Mutations in a minibinder against a B30.2/SPRY domain-containing protein

The target was a B30.2/SPRY domain-containing protein from Clupeocephala.

Target sequence: DSCELTIDTNTVNGGLKLSDNNRKVTYVEEDQLYPDHPDRFDSYHQLLCRTGLTGRCYWEVEWSGSVYVSVSYRRIGRKGNSKDCWFGMNDQSWSLRCSDGGYSVRHNEIRTLITSISSSSSSGRVAVYVDCPAGSLSFYRVSSDTLIHLHTFSTTFTEPLYPGFWFWPGSSVSLC

Starting binder sequence: ELDPEIIRAVYAAKTLQEAAREFVKIVDRRARERGGEIDTQRRDELQDQFYLLFIKPRDAKRQ

Here is the predicted structure of the unmutated complex.
């Protein structure tokens, strides 16, 4: 069930720097001057991972700052500043917002606050579990060796799912 | 939803990171004026609205 994620470097926005053998992504002020590519997000500070998921998959990430930890169909928009390109703001993507203000989820712009726990930290670790045939997408907070359930989306997935991330200025995500 | 003070800070900034810093200053000041508590639900929503406003009018340098 555990999945190892790989960043699709052709999708990475120019304001996102890769480090740690492409396992850490950080918002930076300096344009990284990546080559133009039809798959690259050119406005939103986002990226997708490479492998489309069609089965059951579990992964963890460490986040810092304020981020969306997401899954998305590959066909999500890439160019311009339409909400059709922004994780969680359209019907093709599902997001967990992580920040020192706590957690919330968003799909098709609809926000659901996670009030069962609170956060006072500007960093943390979360887990994602997807069961594509079952139509289940679950988010957890990871605390030491304990999974604390945050939210489950139940829907029908009609296309492979790709992990993805969005970054507020100064934020980062490390693949675990 | 964003008010004029935040909008002015966004349009005065040269970079998104500079604009984000000004946003944080405004939020912190308002929290002190209310007795020191930040409404974390409102803060996160303002961050998203702020981001969307900035991206729309200031993403031209990626042309």
């Amino acid at each position: 069930d555990s999945c190892e994620l790989t960043i699709d470097t052709n999708t990475v926005n120019g304001g996102l720097k890769l480090s740690d053998n492409n396992r850490k992504v950080t918002y930076v002020e300096e344009d990284q001057l990546y080559p133009d590519h039809p798959d690259r997000f050119d406005s939103y500070h986002q990226l997708l991972c490479r492998t489309g998921l069609t089965g059951r998959c579990y992964w963890e990430v460490e986040w810092s700052g304020s981020v969306y930890v997401s899954v998305s169909y590959r066909r999500i928009g890439r160019k311009g500043n339409s909400k059709d390109c922004w994780f969680g703001m359209n019907d093709q993507s599902w997001s967990l917002r992580c920040s020192d203000g706590g957690y919330s989820v968003r799909h098709n712009e609809i926000r659901t606050l996670i009030t069962s726990i609170s956060s006072s930290s500007s960093s943390g670790r979360v887990a994602v579990y997807v069961d594509c045939p079952a139509g289940s997408l679950s988010f957890y907070r990871v605390s030491s060796d304990t999974l604390i359930h945050l939210h489950t989306f139940s829907t029908t997935f009609t296309e492979p799912l790709y992990p993805g991330f969005w970054f507020w200025p100064g934020s980062s995500v490390s693949l675990c | 939803e964003l008010d004029p003070e935040i909008i002015r800070a966004v349009y005065a900034a040269k970079t998104l990171q500079e604009a984000a810093r000004e946003f944080v200053k405004i939020v912190d000041r308002r929290a002190r004026e209310r007795g020191g508590e930040i409404d974390t639900q409102r803060r996160d929503e303002l961050q998203d609205q702020f981001y969307l406003l900035f991206i729309k009018p200031r993403d031209a340098k990626r042309q």

All structures and outcomes reported here were computed by a predictive model, and binding was never measured.

1. Asp48Ser + Tyr51His lowered predicted affinity sharply from that of the starting design, the first incumbent. Both positions lie in binder helix 3. Asp48 had formed salt bridges with target Arg97 and Arg106 and a hydrogen bond with Tyr68. Tyr51 had nestled among target Tyr44, His45, Trp86, Trp166 and Trp168, hydrogen-bonding to His45 and Trp166. The variant could not be placed reliably, and the effects of losing the charge and shrinking the ring were inseparable.

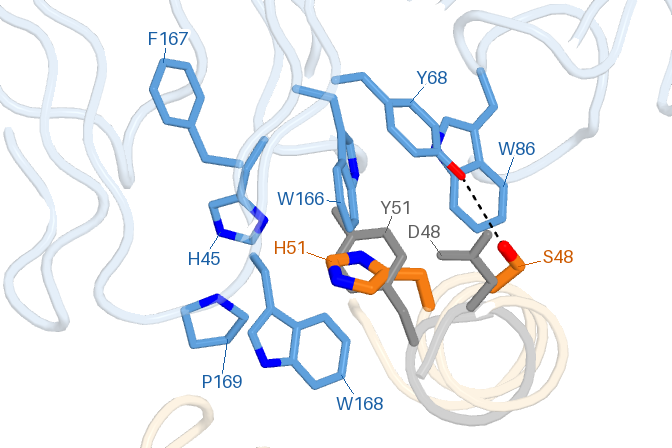
Asp48Ser + Tyr51His near target His45, Tyr68, Trp86 and Trp166, with old side chains in gray, new ones in orange and target residues in blue. Dashes in these pictures mark polar contacts in a single prediction; only those that persist from model to model count as bonds in the text.

2. Thr15Asn + Tyr51Thr was far inferior by the score, and its binding mode was uncertain. Thr15, in a binder loop, had touched only target Glu29. The likelier cause lay at position 51, where threonine is too short to fill tyrosine's aromatic pocket, although neither mutation was isolated.

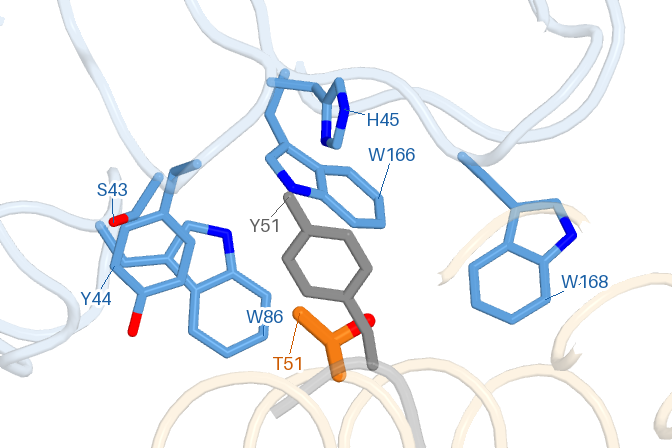
Tyr51Thr with target Tyr44, His45, Trp86, Trp166 and Trp168.

3. With Ala20Ile + Asp48Glu, predicted affinity fell. Glu48 preserved the aspartate's contacts with target Tyr68, Trp86, Arg97 and Arg106. Ala20, in binder helix 2, had rested against target Trp168 and Pro169, whereas Ile20 touched only Pro169. The binder shifted, and its Thr15 left target Glu29. Either larger side chain could have displaced a closely fitted surface.

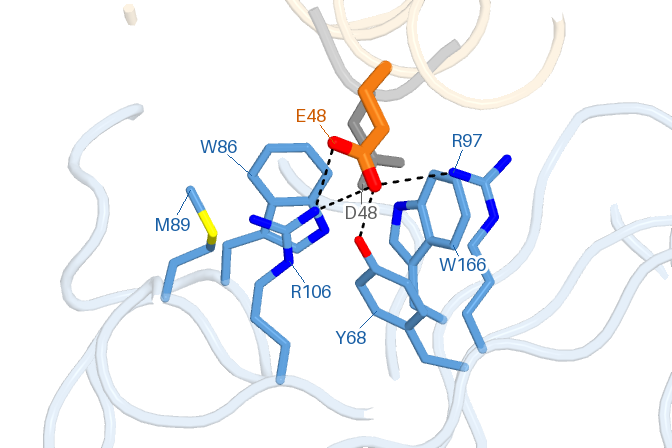
Asp48Glu with target Tyr68, Trp86, Arg97 and Arg106.

4. Leu16Ala left predicted affinity essentially unchanged, and the starting design remained the incumbent. Alanine at this helix 2 position still touched target Tyr27 and Pro169, and its backbone gained a hydrogen bond to Glu29. The binder moved, bringing its Ile55 against target Tyr27 and Pro169 as well. Leucine's bulk appeared dispensable, perhaps because this rearrangement compensated.

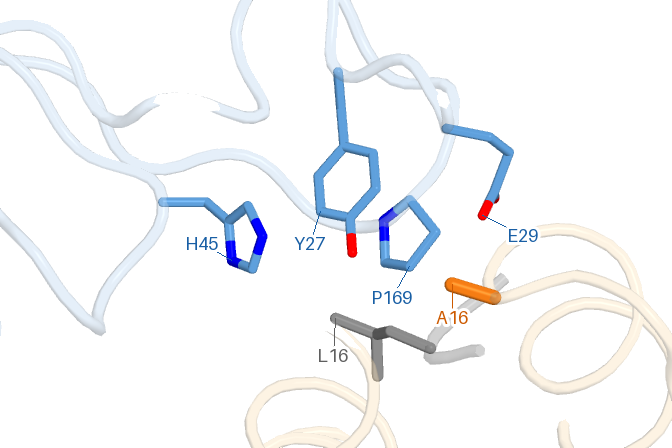
Leu16Ala with target Tyr27, Glu29, His45 and Pro169.

5. Tyr51Phe caused a large fall in predicted affinity, and the model found no dependable placement for the binder. The mutation removed only the hydroxyl from a residue that had hydrogen-bonded to target Trp166 and to both the side chain and backbone of His45. An aromatic ring alone was apparently insufficient, suggesting that the pocket also needs its polar groups satisfied.

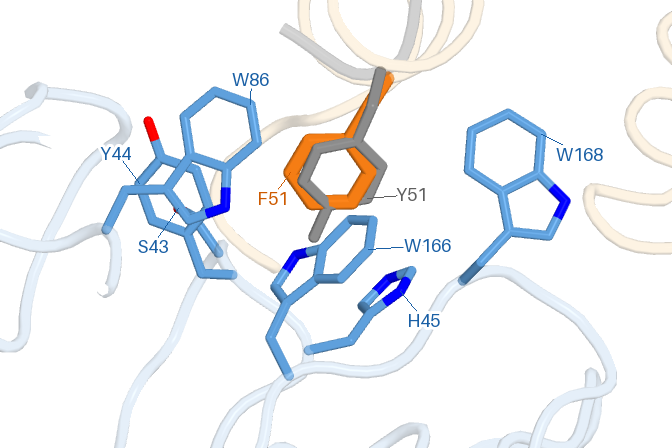
Tyr51Phe with target Tyr44, His45, Trp86 and Trp166.

6. Tyr51Gln was inferior to the incumbent by the score. Glutamine stayed against target Trp86 and Trp166 but lost tyrosine's hydrogen bonds and its contacts with Tyr44, His45 and Trp168. New contacts, including binder Val24 with target Trp168, did not make up the deficit. The decline was milder than with phenylalanine, possibly because a flexible polar side chain is more easily accommodated in this partly polar pocket.

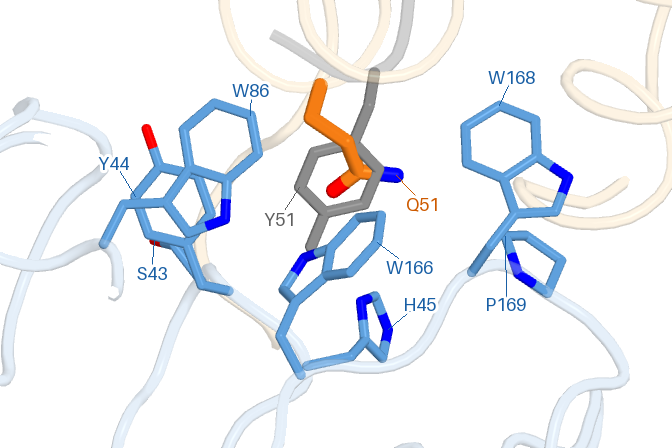
Tyr51Gln with target His45, Trp86, Trp166 and Trp168.

7. Predicted affinity fell with Leu16Trp + Ile55Leu. Trp16 reached the same target residues as leucine, Tyr27 and Pro169, so its larger ring found no new partner. In helix 3, Leu55 exchanged target Ser43 for Tyr44 and added a backbone hydrogen bond to its existing neighbor Asn81. Binder Arg62 lost its packing against target Asp42. These modest differences did not clearly explain the decline.

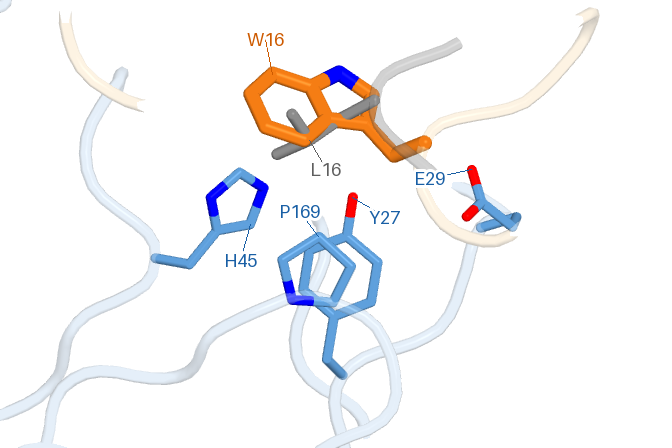
Leu16Trp with target Tyr27, Glu29, His45 and Pro169.

8. Ala20Leu + Asp48Gly was far inferior by the score and yielded no trustworthy complex. Glycine removed the carboxylate that had paired with target Arg97 and Arg106, and it also tends to destabilize helices. Leucine added bulk where alanine had sat close to target Trp168 and Pro169. Either mutation could have been responsible.

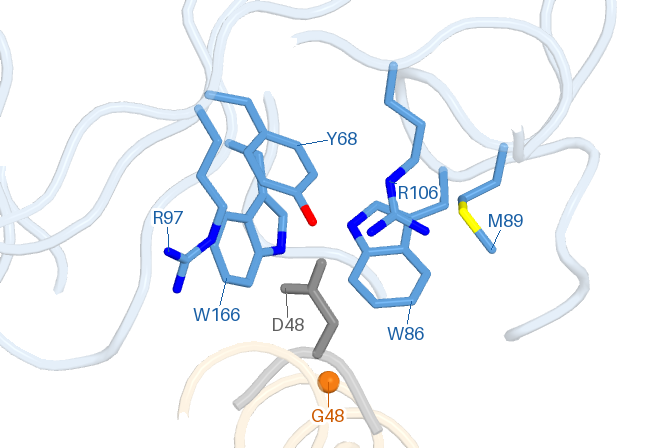
Asp48Gly with target Tyr68, Trp86, Arg97 and Arg106.

9. Arg43Tyr + Lys56Tyr, both in helix 3, lowered predicted affinity. Binder Tyr43 replaced a salt bridge to target Asp100 with a hydrogen bond and also touched Gly101. Tyr56 kept lysine's contact with target Asn81 and added Ser43. Binder Asp44 and Asp48 gained salt bridges to target Arg111, but binder Leu16 and Gln17 parted from target Pro169. The gains along helix 3 may have come at the expense of seating helix 2.

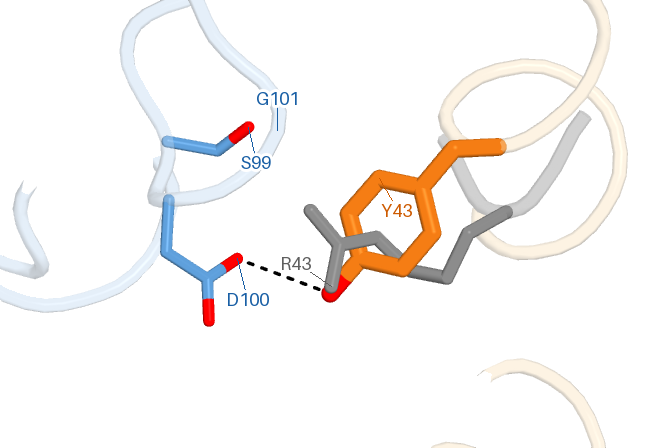
Arg43Tyr with target Ser99, Asp100 and Gly101.

10. For Ala20Leu + Gln41Lys, predicted affinity fell steeply, and the binder's position was unresolved. Gln41, in helix 3, had touched target Leu113 and made a backbone hydrogen bond to Arg111, which a lysine might repel. Crowding was also plausible, since every variant that enlarged binder Ala20 had fared worse, though always alongside another mutation.

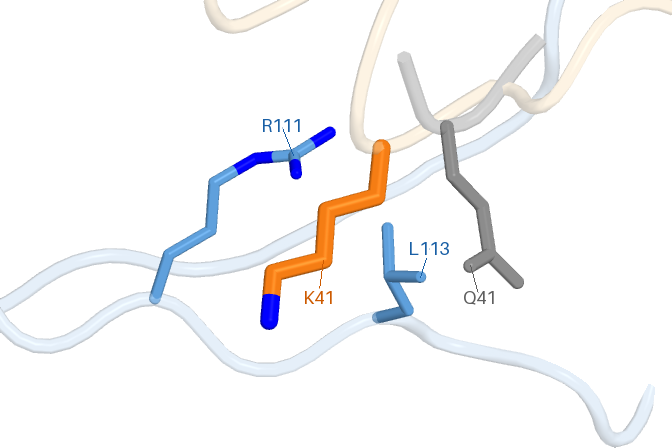
Gln41Lys with target Arg111 and Leu113.

11. Tyr51Phe + Lys56Gly proved far inferior by the score, with no reliable bound structure. Glycine removed the side chain that had met target Asn81, while phenylalanine again lacked the hydroxyl for target His45 and Trp166. Tyr51Phe alone had produced a comparable loss, so little could be inferred about position 56.

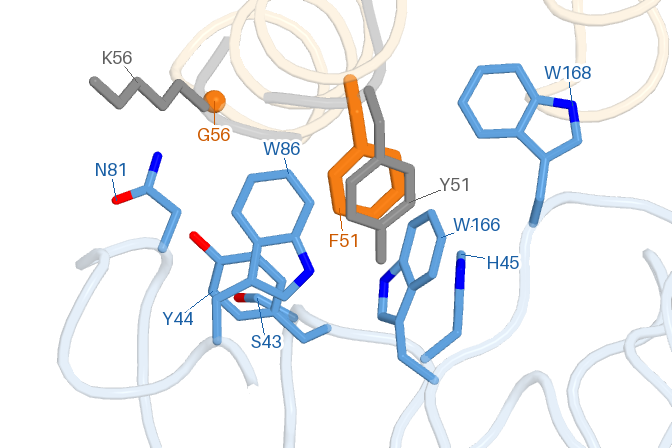
Tyr51Phe + Lys56Gly with target His45, Asn81, Trp86 and Trp166.

12. Asp48Lys reduced predicted affinity greatly, and the model could not settle on a binding mode. A positive side chain replaced the partner of target Arg97 and Arg106, probably turning attraction into repulsion. This single mutation tied the loss to position 48 and was consistent with the large falls in the serine and glycine variants and the smaller one in the glutamate variant.

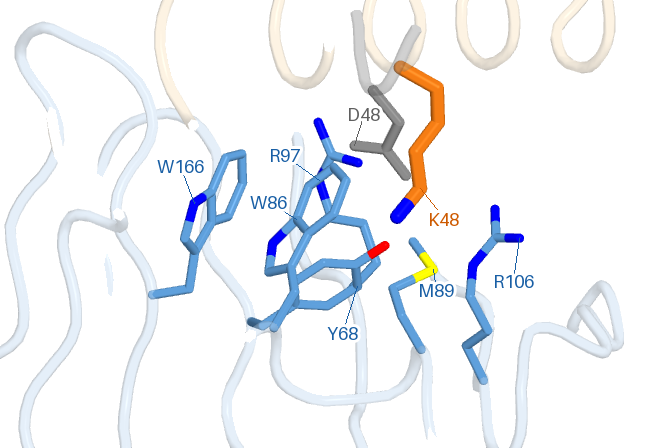
Asp48Lys, with the variant laid onto the earlier design's pose, beside target Tyr68, Trp86, Arg97 and Arg106.

13. Thr40Pro + Asp44Leu raised predicted affinity, and the variant became the incumbent. In helix 3, Thr40 had touched target Gly101, whereas Pro40 met Leu113. Asp44 had hydrogen-bonded to target Ser99, whereas Leu44 lay against Arg97 and Arg111. Binder Asp48 gained a salt bridge to target Arg111 but lost its hydrogen bond to Tyr68, and the bonds from binder Gln41 to target Arg111 and binder Arg43 to target Asp100 also disappeared. Leucine may suit the hydrocarbon stems of the arginines, and proline is often tolerated near the start of a helix, but their contributions were not separated.

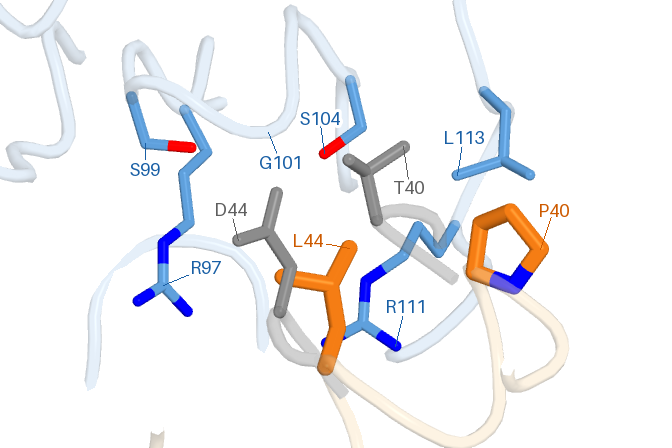
Thr40Pro + Asp44Leu with target Arg97, Ser99, Gly101, Arg111 and Leu113.

14. Pro57Lys was superior by the score and was carried forward with Thr40Pro + Asp44Leu as the new incumbent. Neither residue at position 57 made a persistent target contact. Elsewhere, binder Asp48 recovered its hydrogen bond to target Tyr68 and binder Lys56 formed one to target Asn81, while some packing was lost, including that of binder Tyr51 with target Trp168. The benefit was presumably indirect: a proline this far into helix 3 interrupts backbone hydrogen bonding, and lysine may have let the helix present its neighboring residues better.

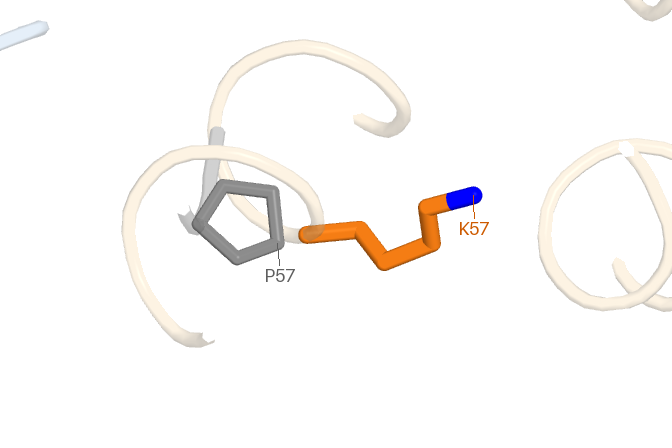
Pro57Lys, with no target residue near enough to be drawn.

15. With Leu16Val + Asp48Phe, predicted affinity fell far below the incumbent's. Val16 retained leucine's contacts with target Tyr27, Glu29 and Pro169. Phe48 lay against target Trp86, Met89 and Arg106, but the hydrogen bond to Tyr68 and the salt bridges to Arg97, Arg106 and Arg111 were gone. Given the earlier tolerance of alanine at position 16, the missing carboxylate was the more probable cause.

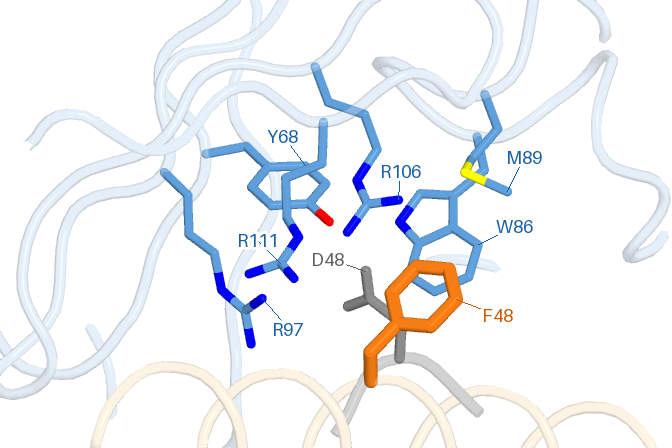
Asp48Phe with target Tyr68, Trp86, Met89, Arg97, Arg106 and Arg111.

16. Leu44Tyr was inferior by the score. Tyrosine kept leucine's contacts with target Arg97 and Arg111, extended to Ser104 and Leu113, and hydrogen-bonded to the backbone of Gly101 and Gly102. This broader footprint did not account for the decline. The larger, more polar side chain may have carried a cost in strain or displaced water.

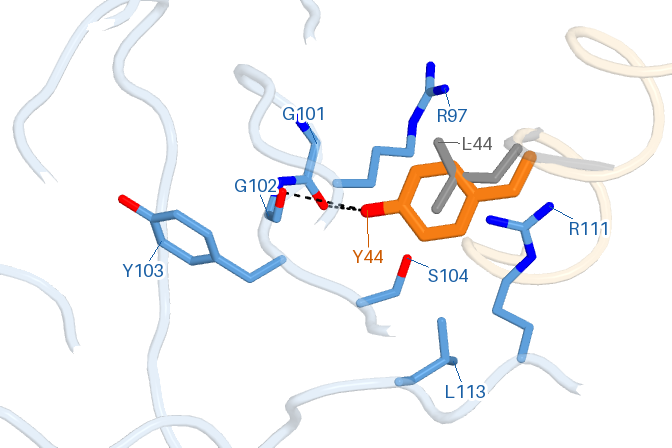
Leu44Tyr with target Arg97, Gly101, Gly102, Ser104, Arg111 and Leu113.

17. Gln47Met made no appreciable difference to predicted affinity and was not retained. Methionine at this helix 3 position still lay against target Trp168 but gave up glutamine's hydrogen bond to Arg97. That bond appeared expendable, or was offset by a more hydrophobic contact with the tryptophan.

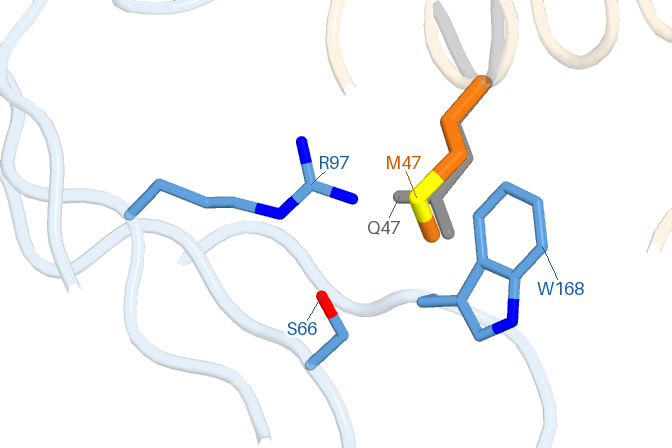
Gln47Met with target Ser66, Arg97 and Trp168.

18. Arg42Leu was about level with the incumbent by the score, and the incumbent was kept. Neither side chain at this helix 3 position engaged the target consistently, and the only contact lost was between binder Gln41 and target Arg111. The outcome fitted a position outside the interface.

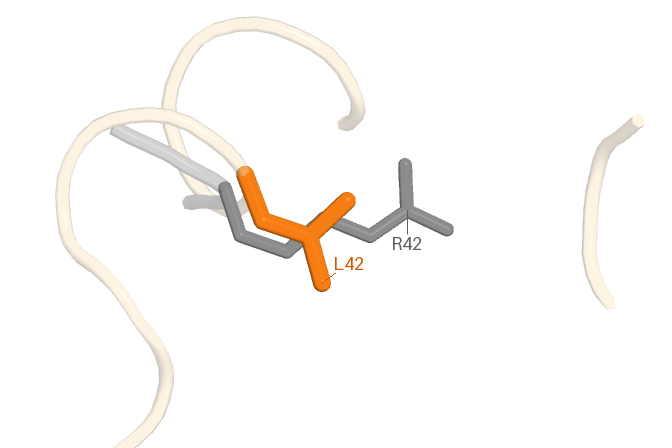
Arg42Leu, with no target residue within drawing range.

19. Predicted affinity held roughly steady with Arg58Glu, which did not displace the incumbent. Arg58, late in helix 3, had hydrogen-bonded to the side chain and backbone of target Ser43, whereas glutamate had no lasting partner. The bonds from binder Asp48 to target Arg97 and binder Lys56 to target Asn81 were also lost, while binder Ile55 gained contact with target Asn81. The bonds to Ser43 seemed to contribute little, and Asp48 may have been adequately served by the target's other arginines.

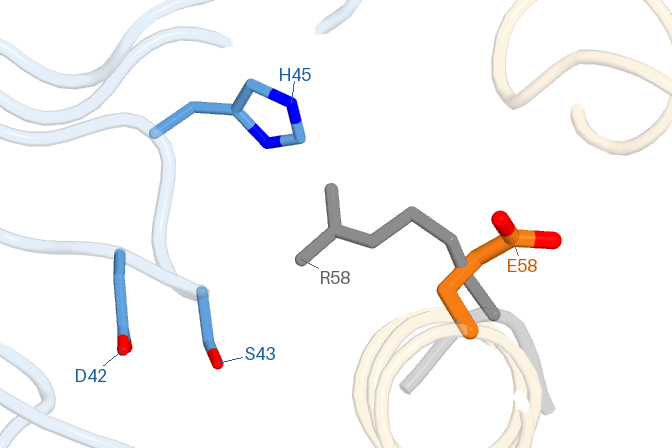
Arg58Glu with target Asp42, Ser43 and His45.

The best design overall was variant 14, carrying Thr40Pro + Asp44Leu + Pro57Lys. It was far superior to the starting design by the score, and its interface was predicted with confidence.

Final binder sequence: ELDPEIIRAVYAAKTLQEAAREFVKIVDRRARERGGEIDPQRRLELQDQFYLLFIKKRDAKRQ

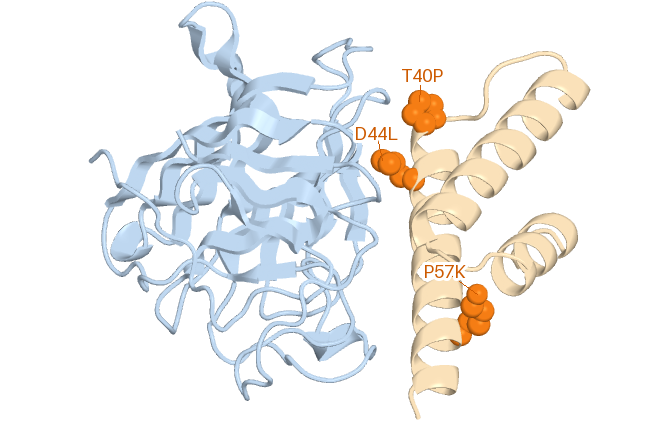
The whole final complex, with the target in pale blue, the binder in pale orange and side chains that differ from the start as orange spheres.

The predictions favored a binder anchored by two residues of helix 3. Position 51 called for tyrosine, with its ring among target Tyr44, His45, Trp86 and Trp166 and its hydroxyl available to bond with His45 and Trp166. Position 48 called for a negative charge, preferably aspartate, facing target Tyr68, Arg97, Arg106 and Arg111. Every variant that replaced either residue had lower predicted affinity, and the fall was large whenever position 48 lost its negative charge.

Around these anchors, the model favored leucine over tyrosine at binder position 44, against target Arg97 and Arg111; leucine's advantage over aspartate was seen only together with Pro40. It also preferred helix-compatible lysine to proline at position 57, despite the absence of direct contact. Binder Ala20, Phe23, Gln47 and Phe50 covered target Trp168, and keeping position 20 small appeared prudent, although the evidence came from paired mutations. Binder positions 16, 42, 47 and 58 each tolerated a substitution without predicted benefit. The changes most clearly disfavored were removing the hydroxyl of binder Tyr51 and putting a positive or uncharged residue in place of binder Asp48, and a larger side chain with more contacts was no assurance of higher predicted affinity.